User: What surface does this minibinder cover on its target, the ribosome hibernation promoting factor from Bacteroidales?

Target: MELTIQSVNFDATEQLKAFAEKKVKKLERFSDDIIQAEVILKVIKPDAASNKDAAVKLLLKHGEAYANKKADTFEEAIDLCTMAIEKQIMKTKSKKERQTTKN

Starting binder: GEEERLERLLRKMKAIAERHLKSMLRDIFGDSGEGDREAREAFLDWFIDTAVDTFTFEAVNYLGIPEERLPEAIERFKAHLREVYKRN

Folding the sequences together gives this model.
Amino acid sequence: MELTIQSVNFDATEQLKAFAEKKVKKLERFSDDIIQAEVILKVIKPDAASNKDAAVKLLLKHGEAYANKKADTFEEAIDLCTMAIEKQIMKTKSKKERQTTKN
Amino acid sequence: GEEERLERLLRKMKAIAERHLKSMLRDIFGDSGEGDREAREAFLDWFIDTAVDTFTFEAVNYLGIPEERLPEAIERFKAHLREVYKRN
């Protein structure tokens, strides 16, 4: 899997980048079809609550998965993204198996 | 002190992770039969592993607690999530 992490209007620490990388790479446990992952981190409205935005996009051999979440910290936002994407992966896998069985 | 802050973090993470685990099990497997047992257990292992990563990150980076002081708390966290799984 190719992984890119981009920060917009702030400098991400190495600890934050490592956290994002670790979380996104663990999605491979349920899908060996992940070709590429893109993480975009940005601060939205510096004075607002929950102003840390994370977007995660996966390109799979047979589709895509995407989530965009806001939270008080980037780590929380990334966690929310990976949980939402895991749901998408697991639900798509379940539908695919059910459709194949019907055929 | 450190122990009080770690216990507070552990309580917080248990509550958050419990809510998410219940929601994800319902959303992914809600009307599944026994044929899903292997998939549900693989998901649980993934969920526990990733929840422990977040707990460890916050304990080390926000509370300044060395990683080598976390194993007992981590095992208590894992045990809690496995109990939640059994009930769901």

Advisor: It covers two target helices, one carrying F19, K22, K23, K26, R29 and F30, the other E75, D79, M83, E86, K87 and M90. The surface mixes charged side chains with hydrophobic patches. All structures and binding effects here are computed, not measured.

User: What comes of D45N with D49E? Binder D45 grazes target R29, while D49 lies against target K26 and R29 and forms salt bridges with both.

Advisor: The pair is predicted to be neutral, so the starting binder remains the working design. N45 still grazes R29. E49 packs less closely but keeps the salt bridges, suggesting that either acid suits this basic patch.

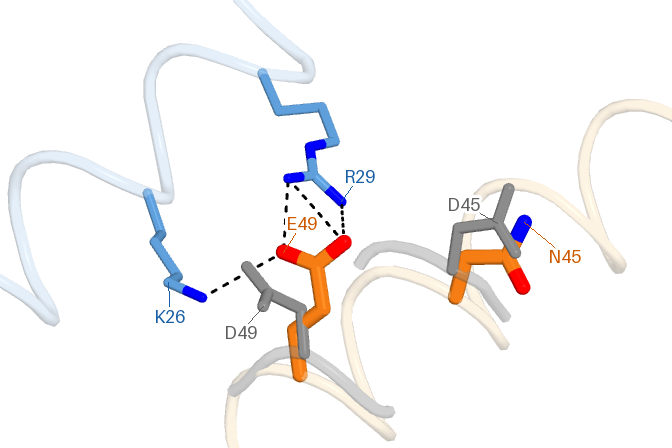
D49E and D45N near target K26 and R29, with old side chains gray, new ones orange and target residues blue. In every panel, a dashed line is a polar contact in that particular model; a bond that most other predictions lack is treated as absent in the text.

User: And R5A? R5, in the binder's first helix, has no stable contact with the target.

Advisor: Predicted affinity is essentially unchanged, and R5 stays. Alanine makes no contact either, so the position probably contributes little.

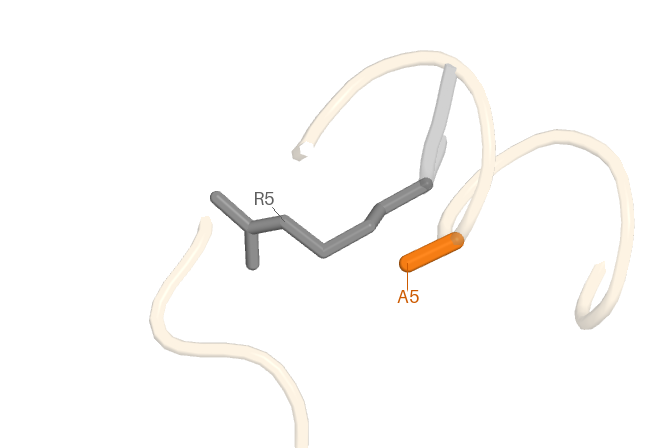
R5A, with no target residue near enough to show.

User: R37P replaces another arginine without a lasting target contact, in the binder's second helix. What happens?

Advisor: This too is predicted to be neutral and is not kept. P37 stays clear of the target. Proline often disrupts helices, but may be tolerated here because it sits at the helix's start.

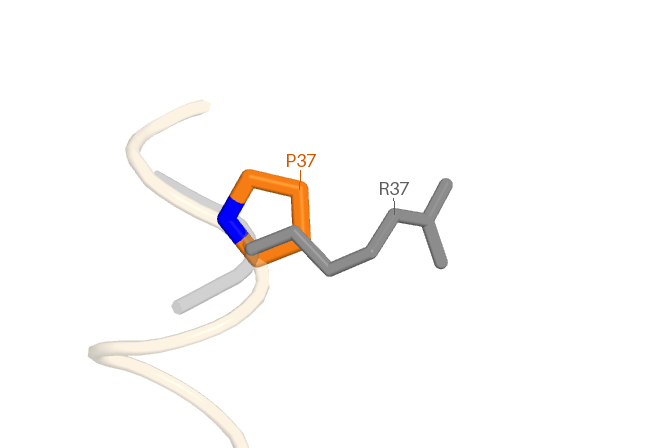
R37P, with no target residue in close range.

User: What about Y62R? Binder Y62, in the second helix, hydrogen-bonds to target E75.

Advisor: Predicted affinity increases, and this variant becomes the working design. R62 makes no steady target contact in this model, so the contacts don't explain the gain. Attraction between arginine and the acidic patch around E75 is one possibility.

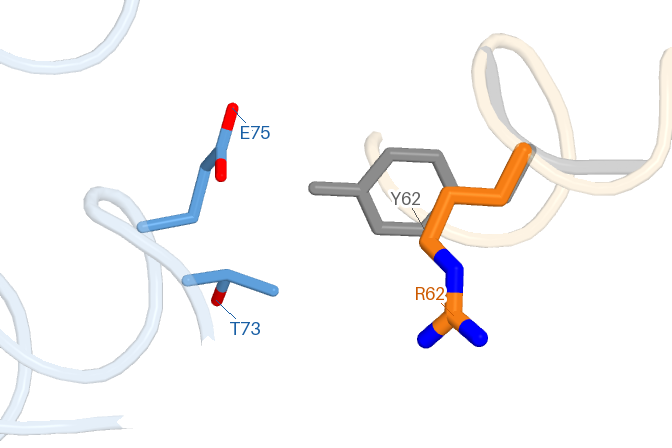
Y62R beside target T73 and E75.

User: How does A42V with F57L fare? Binder A42 rests on target F30, and F57 on target Q15, F19 and E75.

Advisor: The variant is predicted to be deleterious and is dropped. V42 still meets F30, but L57 no longer reaches Q15, and binder W46 loses its hydrogen bond to the backbone of target K26. Leucine may cover less than the aromatic ring, though the bulkier valine could also be responsible.

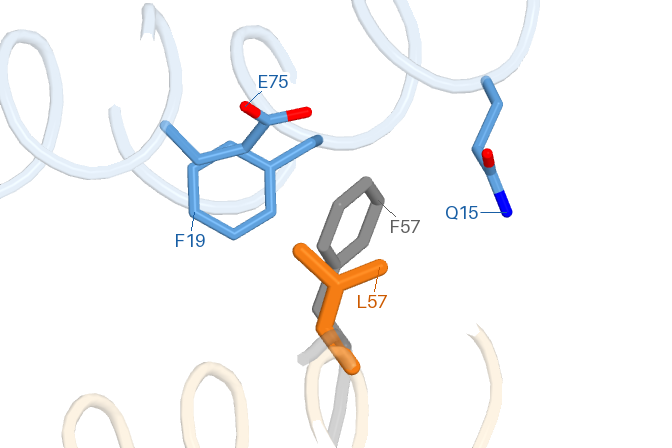
F57L with target Q15, F19 and E75.

User: What do D27H and W46K do together? Binder D27 forms a salt bridge with target K87. W46 contacts target R29, F30 and E86 and hydrogen-bonds to the K26 backbone.

Advisor: Predicted affinity decreases sharply, and neither change is kept. The model finds no reliable binding arrangement, so new contacts can't be described. Losing the salt bridge could matter, as could trading a broad ring for a positive charge beside K26 and R29.

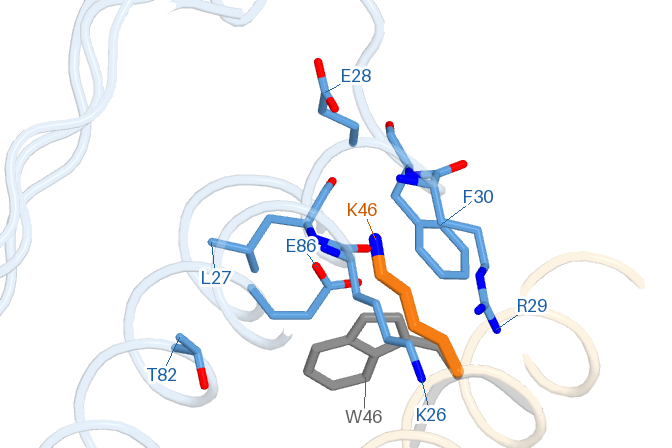
W46K overlaid on the working design's pose, among target K26, R29, F30 and E86.

User: And M24I with F47Q? Binder M24 sits against target M83, E86 and K87, while F47 only brushes M83.

Advisor: Predicted affinity holds about level, and the working design stands. I24 contacts K87 and M90, and Q47 still brushes M83. Binder W46 loses its hydrogen bond and A42 leaves target F30, but binder K12 gains salt bridges to target D72 and E76. These gains and losses may offset each other.

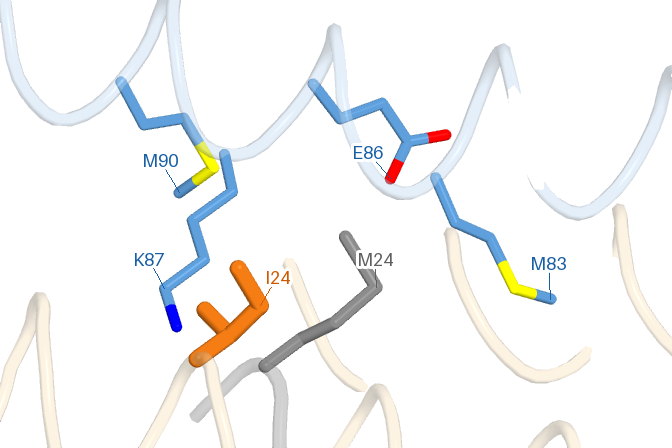
M24I with target M83, E86, K87 and M90.

User: What follows from G33A with A51Q? G33, in a binder loop, has no steady target contact, and A51, in the second helix, just grazes target K23.

Advisor: The pair is predicted to be beneficial, and both changes enter the working design. Q51 hydrogen-bonds to target D79, while binder T54 loses its bond to that residue. Binder F57, E58 and R62 gain packing on target L16, E75 and T73, respectively. A33 makes no contact but might stiffen the loop, so neither change can be credited alone.

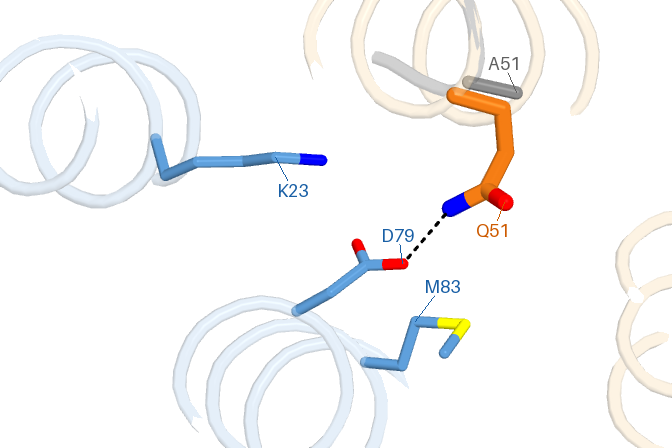
A51Q near target K23, D79 and M83.

User: How about M24H with W46Q? Binder M24 contacts target M83, E86 and K87. W46 now spans target K26, R29, F30, M83 and E86, with its hydrogen bond intact.

Advisor: A large decrease in predicted affinity rules this variant out. No dependable pose emerges. Both changes put polar groups where large hydrophobic side chains sat, which probably weakens the central packing. Both variants lacking W46 fare badly, though each carries a second change.

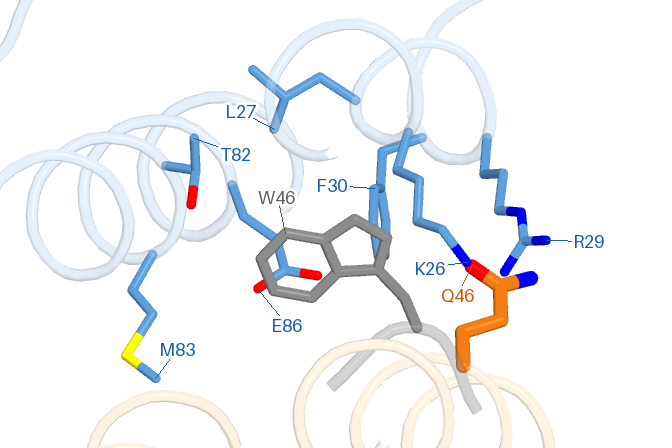
W46Q among target K26, R29, F30, M83 and E86.

User: What does I16R do? Binder I16, in the first helix, has no consistent contact with the target.

Advisor: It increases predicted affinity and joins the working design. R16 lies against target E76 and forms a salt bridge with it, while binder T54 gains packing on target D79. The long, positive side chain likely reaches an acidic patch that isoleucine cannot use.

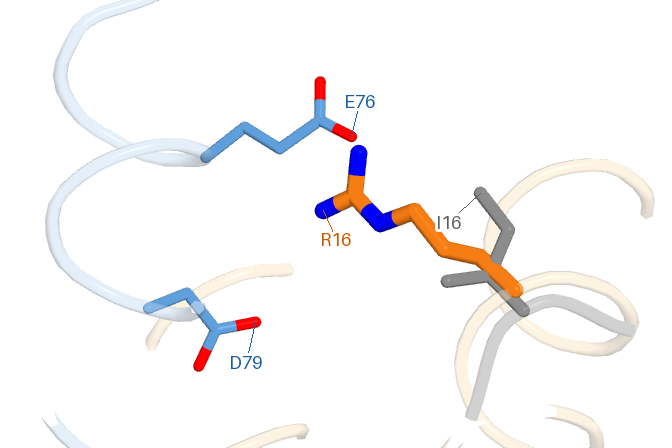
I16R near target E76 and D79.

User: And I28N with F47H? Binder I28 leans on target K87 and M90, and F47 has only glancing contact with target M83.

Advisor: Together they are predicted to be strongly deleterious, so both are discarded. N28 keeps M90 but loses K87, and H47 still skims M83. Binder M24, A42 and F43 lose packing on target M83, F30 and E86, respectively, despite new hydrogen bonds elsewhere. Asparagine may suit the greasy surface by M90 poorly, although H47 could share the blame.

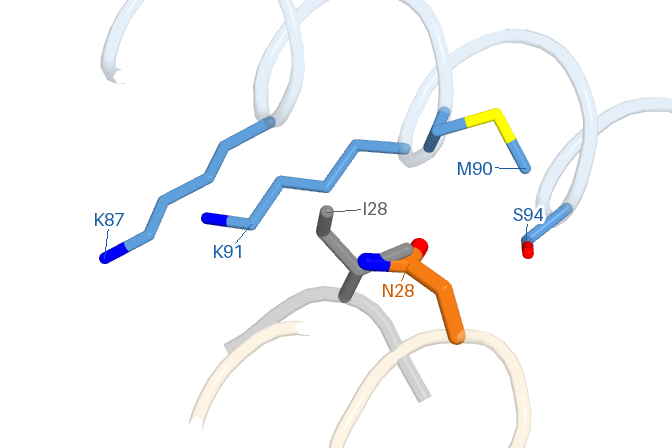
I28N with target K87, M90, K91 and S94.

User: What happens with I28S and F57I? Binder I28 contacts target K87 and M90, and F57 now covers target Q15, L16, F19 and E75.

Advisor: Predicted affinity decreases steeply, leaving the working design as it is. The model cannot place this binder with confidence. Smaller side chains probably weaken hydrophobic packing at both ends of the interface, but their effects can't be separated.

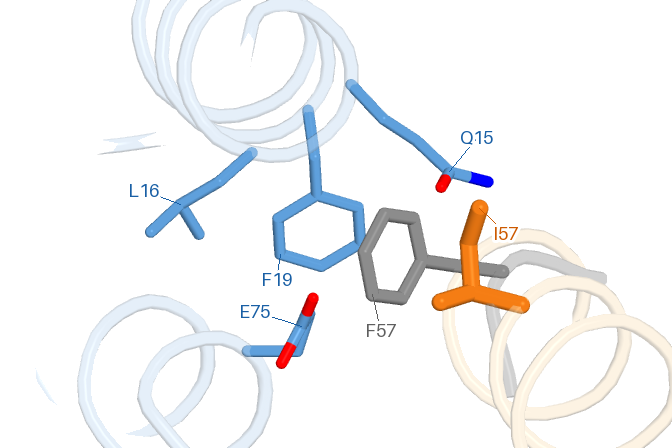
F57I with target Q15, L16, F19 and E75.

User: What about F47A with D49Y? Binder F47 brushes target M83, while D49 rests on target K26 and pairs with the charges of K26 and R29.

Advisor: This variant is predicted to be highly deleterious and is not adopted. Y49 packs on K26 and hydrogen-bonds to R29, but the salt bridges disappear. A47 loses touch with the target, and binder M24 comes away from target M83 and E86. The missing charge is a plausible cause, as is reduced support inside the binder from the small alanine.

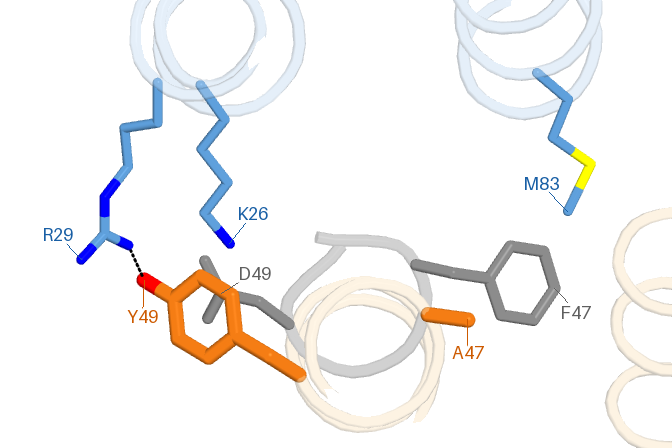
D49Y and F47A with target K26, R29 and M83.

User: How does D36E fare? Binder D36, in the loop, sits near the like charge of target E97.

Advisor: The prediction is neutral, so D36 stays. E36 has no steady target contact, which suggests that the close approach of those charges costs little.

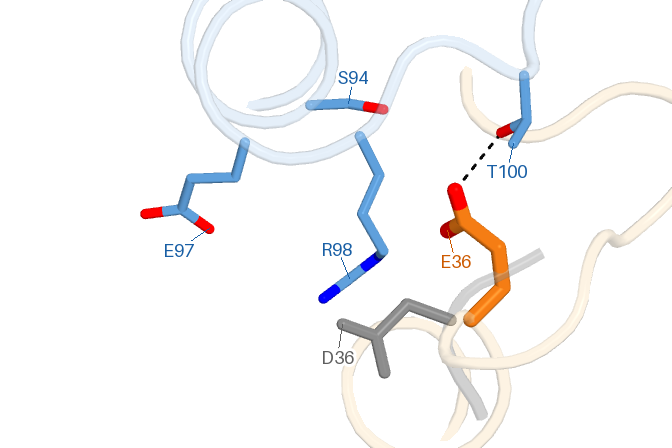
D36E near target S94, E97, R98 and T100.

User: And F57T, where the binder's ring covers target Q15, L16, F19 and E75?

Advisor: Predicted affinity decreases greatly, and F57 is retained. T57 keeps F19 and E75 but loses Q15 and L16, and binder E58 stops packing on E75. This single change shows that the position matters in the predictions. Together with the leucine and isoleucine variants, it suggests that the patch needs a broad aromatic side chain.

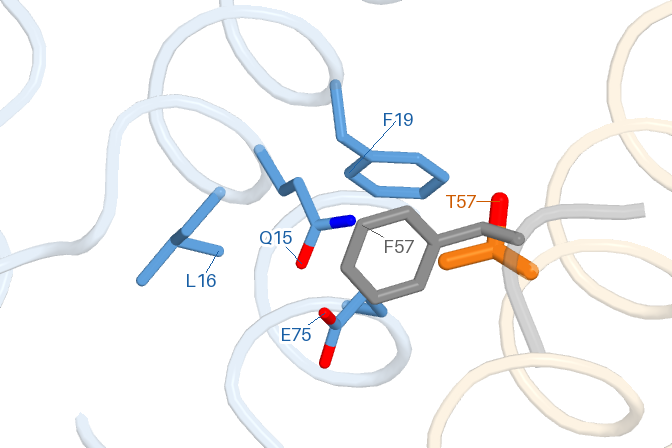
F57T with target Q15, L16, F19 and E75.

User: What does D27E do? Binder D27 lies against target K87 in a salt bridge.

Advisor: It is predicted to be neutral and isn't carried forward. E27 keeps those contacts and adds a salt bridge to target K91. Exposed salt bridges compete with water, which may explain why the extra one brings no clear benefit.

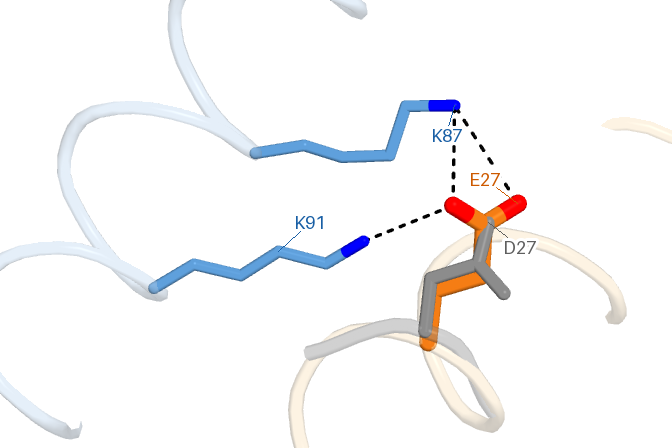
D27E with target K87 and K91.

User: And H20L? Binder H20, in the first helix, rests on target M83.

Advisor: There is no clear shift in predicted affinity, so H20 remains. L20 only skims target D79 and L80. Binder F47 gains packing on M83, perhaps compensating, while R16, M24 and T54 each lose some packing.

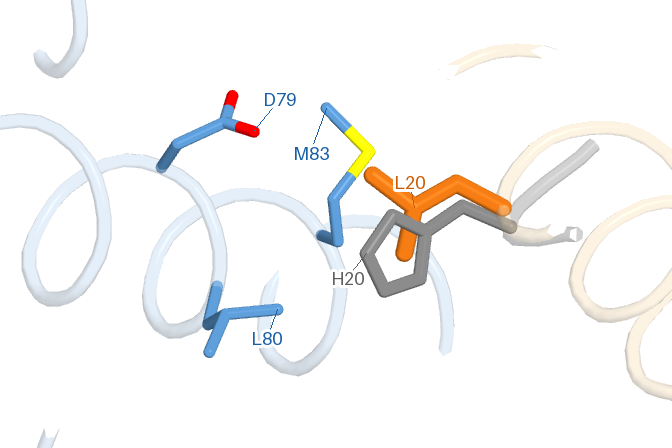
H20L near target D79, L80 and M83.

User: Which design comes out best overall?

Advisor: The working design with I16R, G33A, A51Q and Y62R. Its predicted affinity is far higher than the starting binder's, and its interface is modelled with confidence. In this model, binder R62 does form a salt bridge with target E75.

Final binder: GEEERLERLLRKMKARAERHLKSMLRDIFGDSAEGDREAREAFLDWFIDTQVDTFTFEAVNRLGIPEERLPEAIERFKAHLREVYKRN

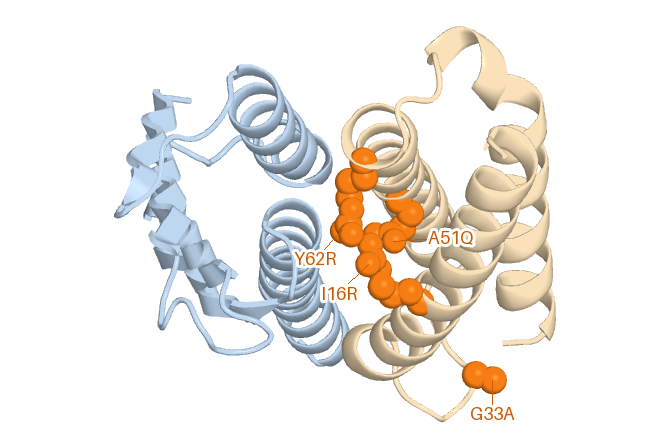
The final complex, with the target pale blue, the binder pale orange and side chains that differ from the start as orange spheres.

User: So what does this target want from a binder?

Advisor: The predictions favor hydrophobic anchors bordered by complementary charges. Binder F57 has the clearest support, as an aromatic ring over target Q15, L16 and F19. Paired changes also point to W46 between the target's helices, and to hydrophobic residues at binder positions 24 and 28 along target M83, K87 and M90.

Around these, the predictions favor acids at binder 27, facing target K87, and at 49, facing K26 and R29; aspartate and glutamate both serve. Binder D53 likewise pairs with target K22 and K26, though no variant tests it. Arginines at binder 16 and 62 suit target E76 and E75, and Q51 offers a hydrogen bond to target D79, with its benefit seen only alongside G33A.

The main thing to avoid is shrinking the anchors or making them polar. Removing the acids at 27 or 49 also looks risky, while the changes tried at binder 5, 20, 36 and 37 make little predicted difference.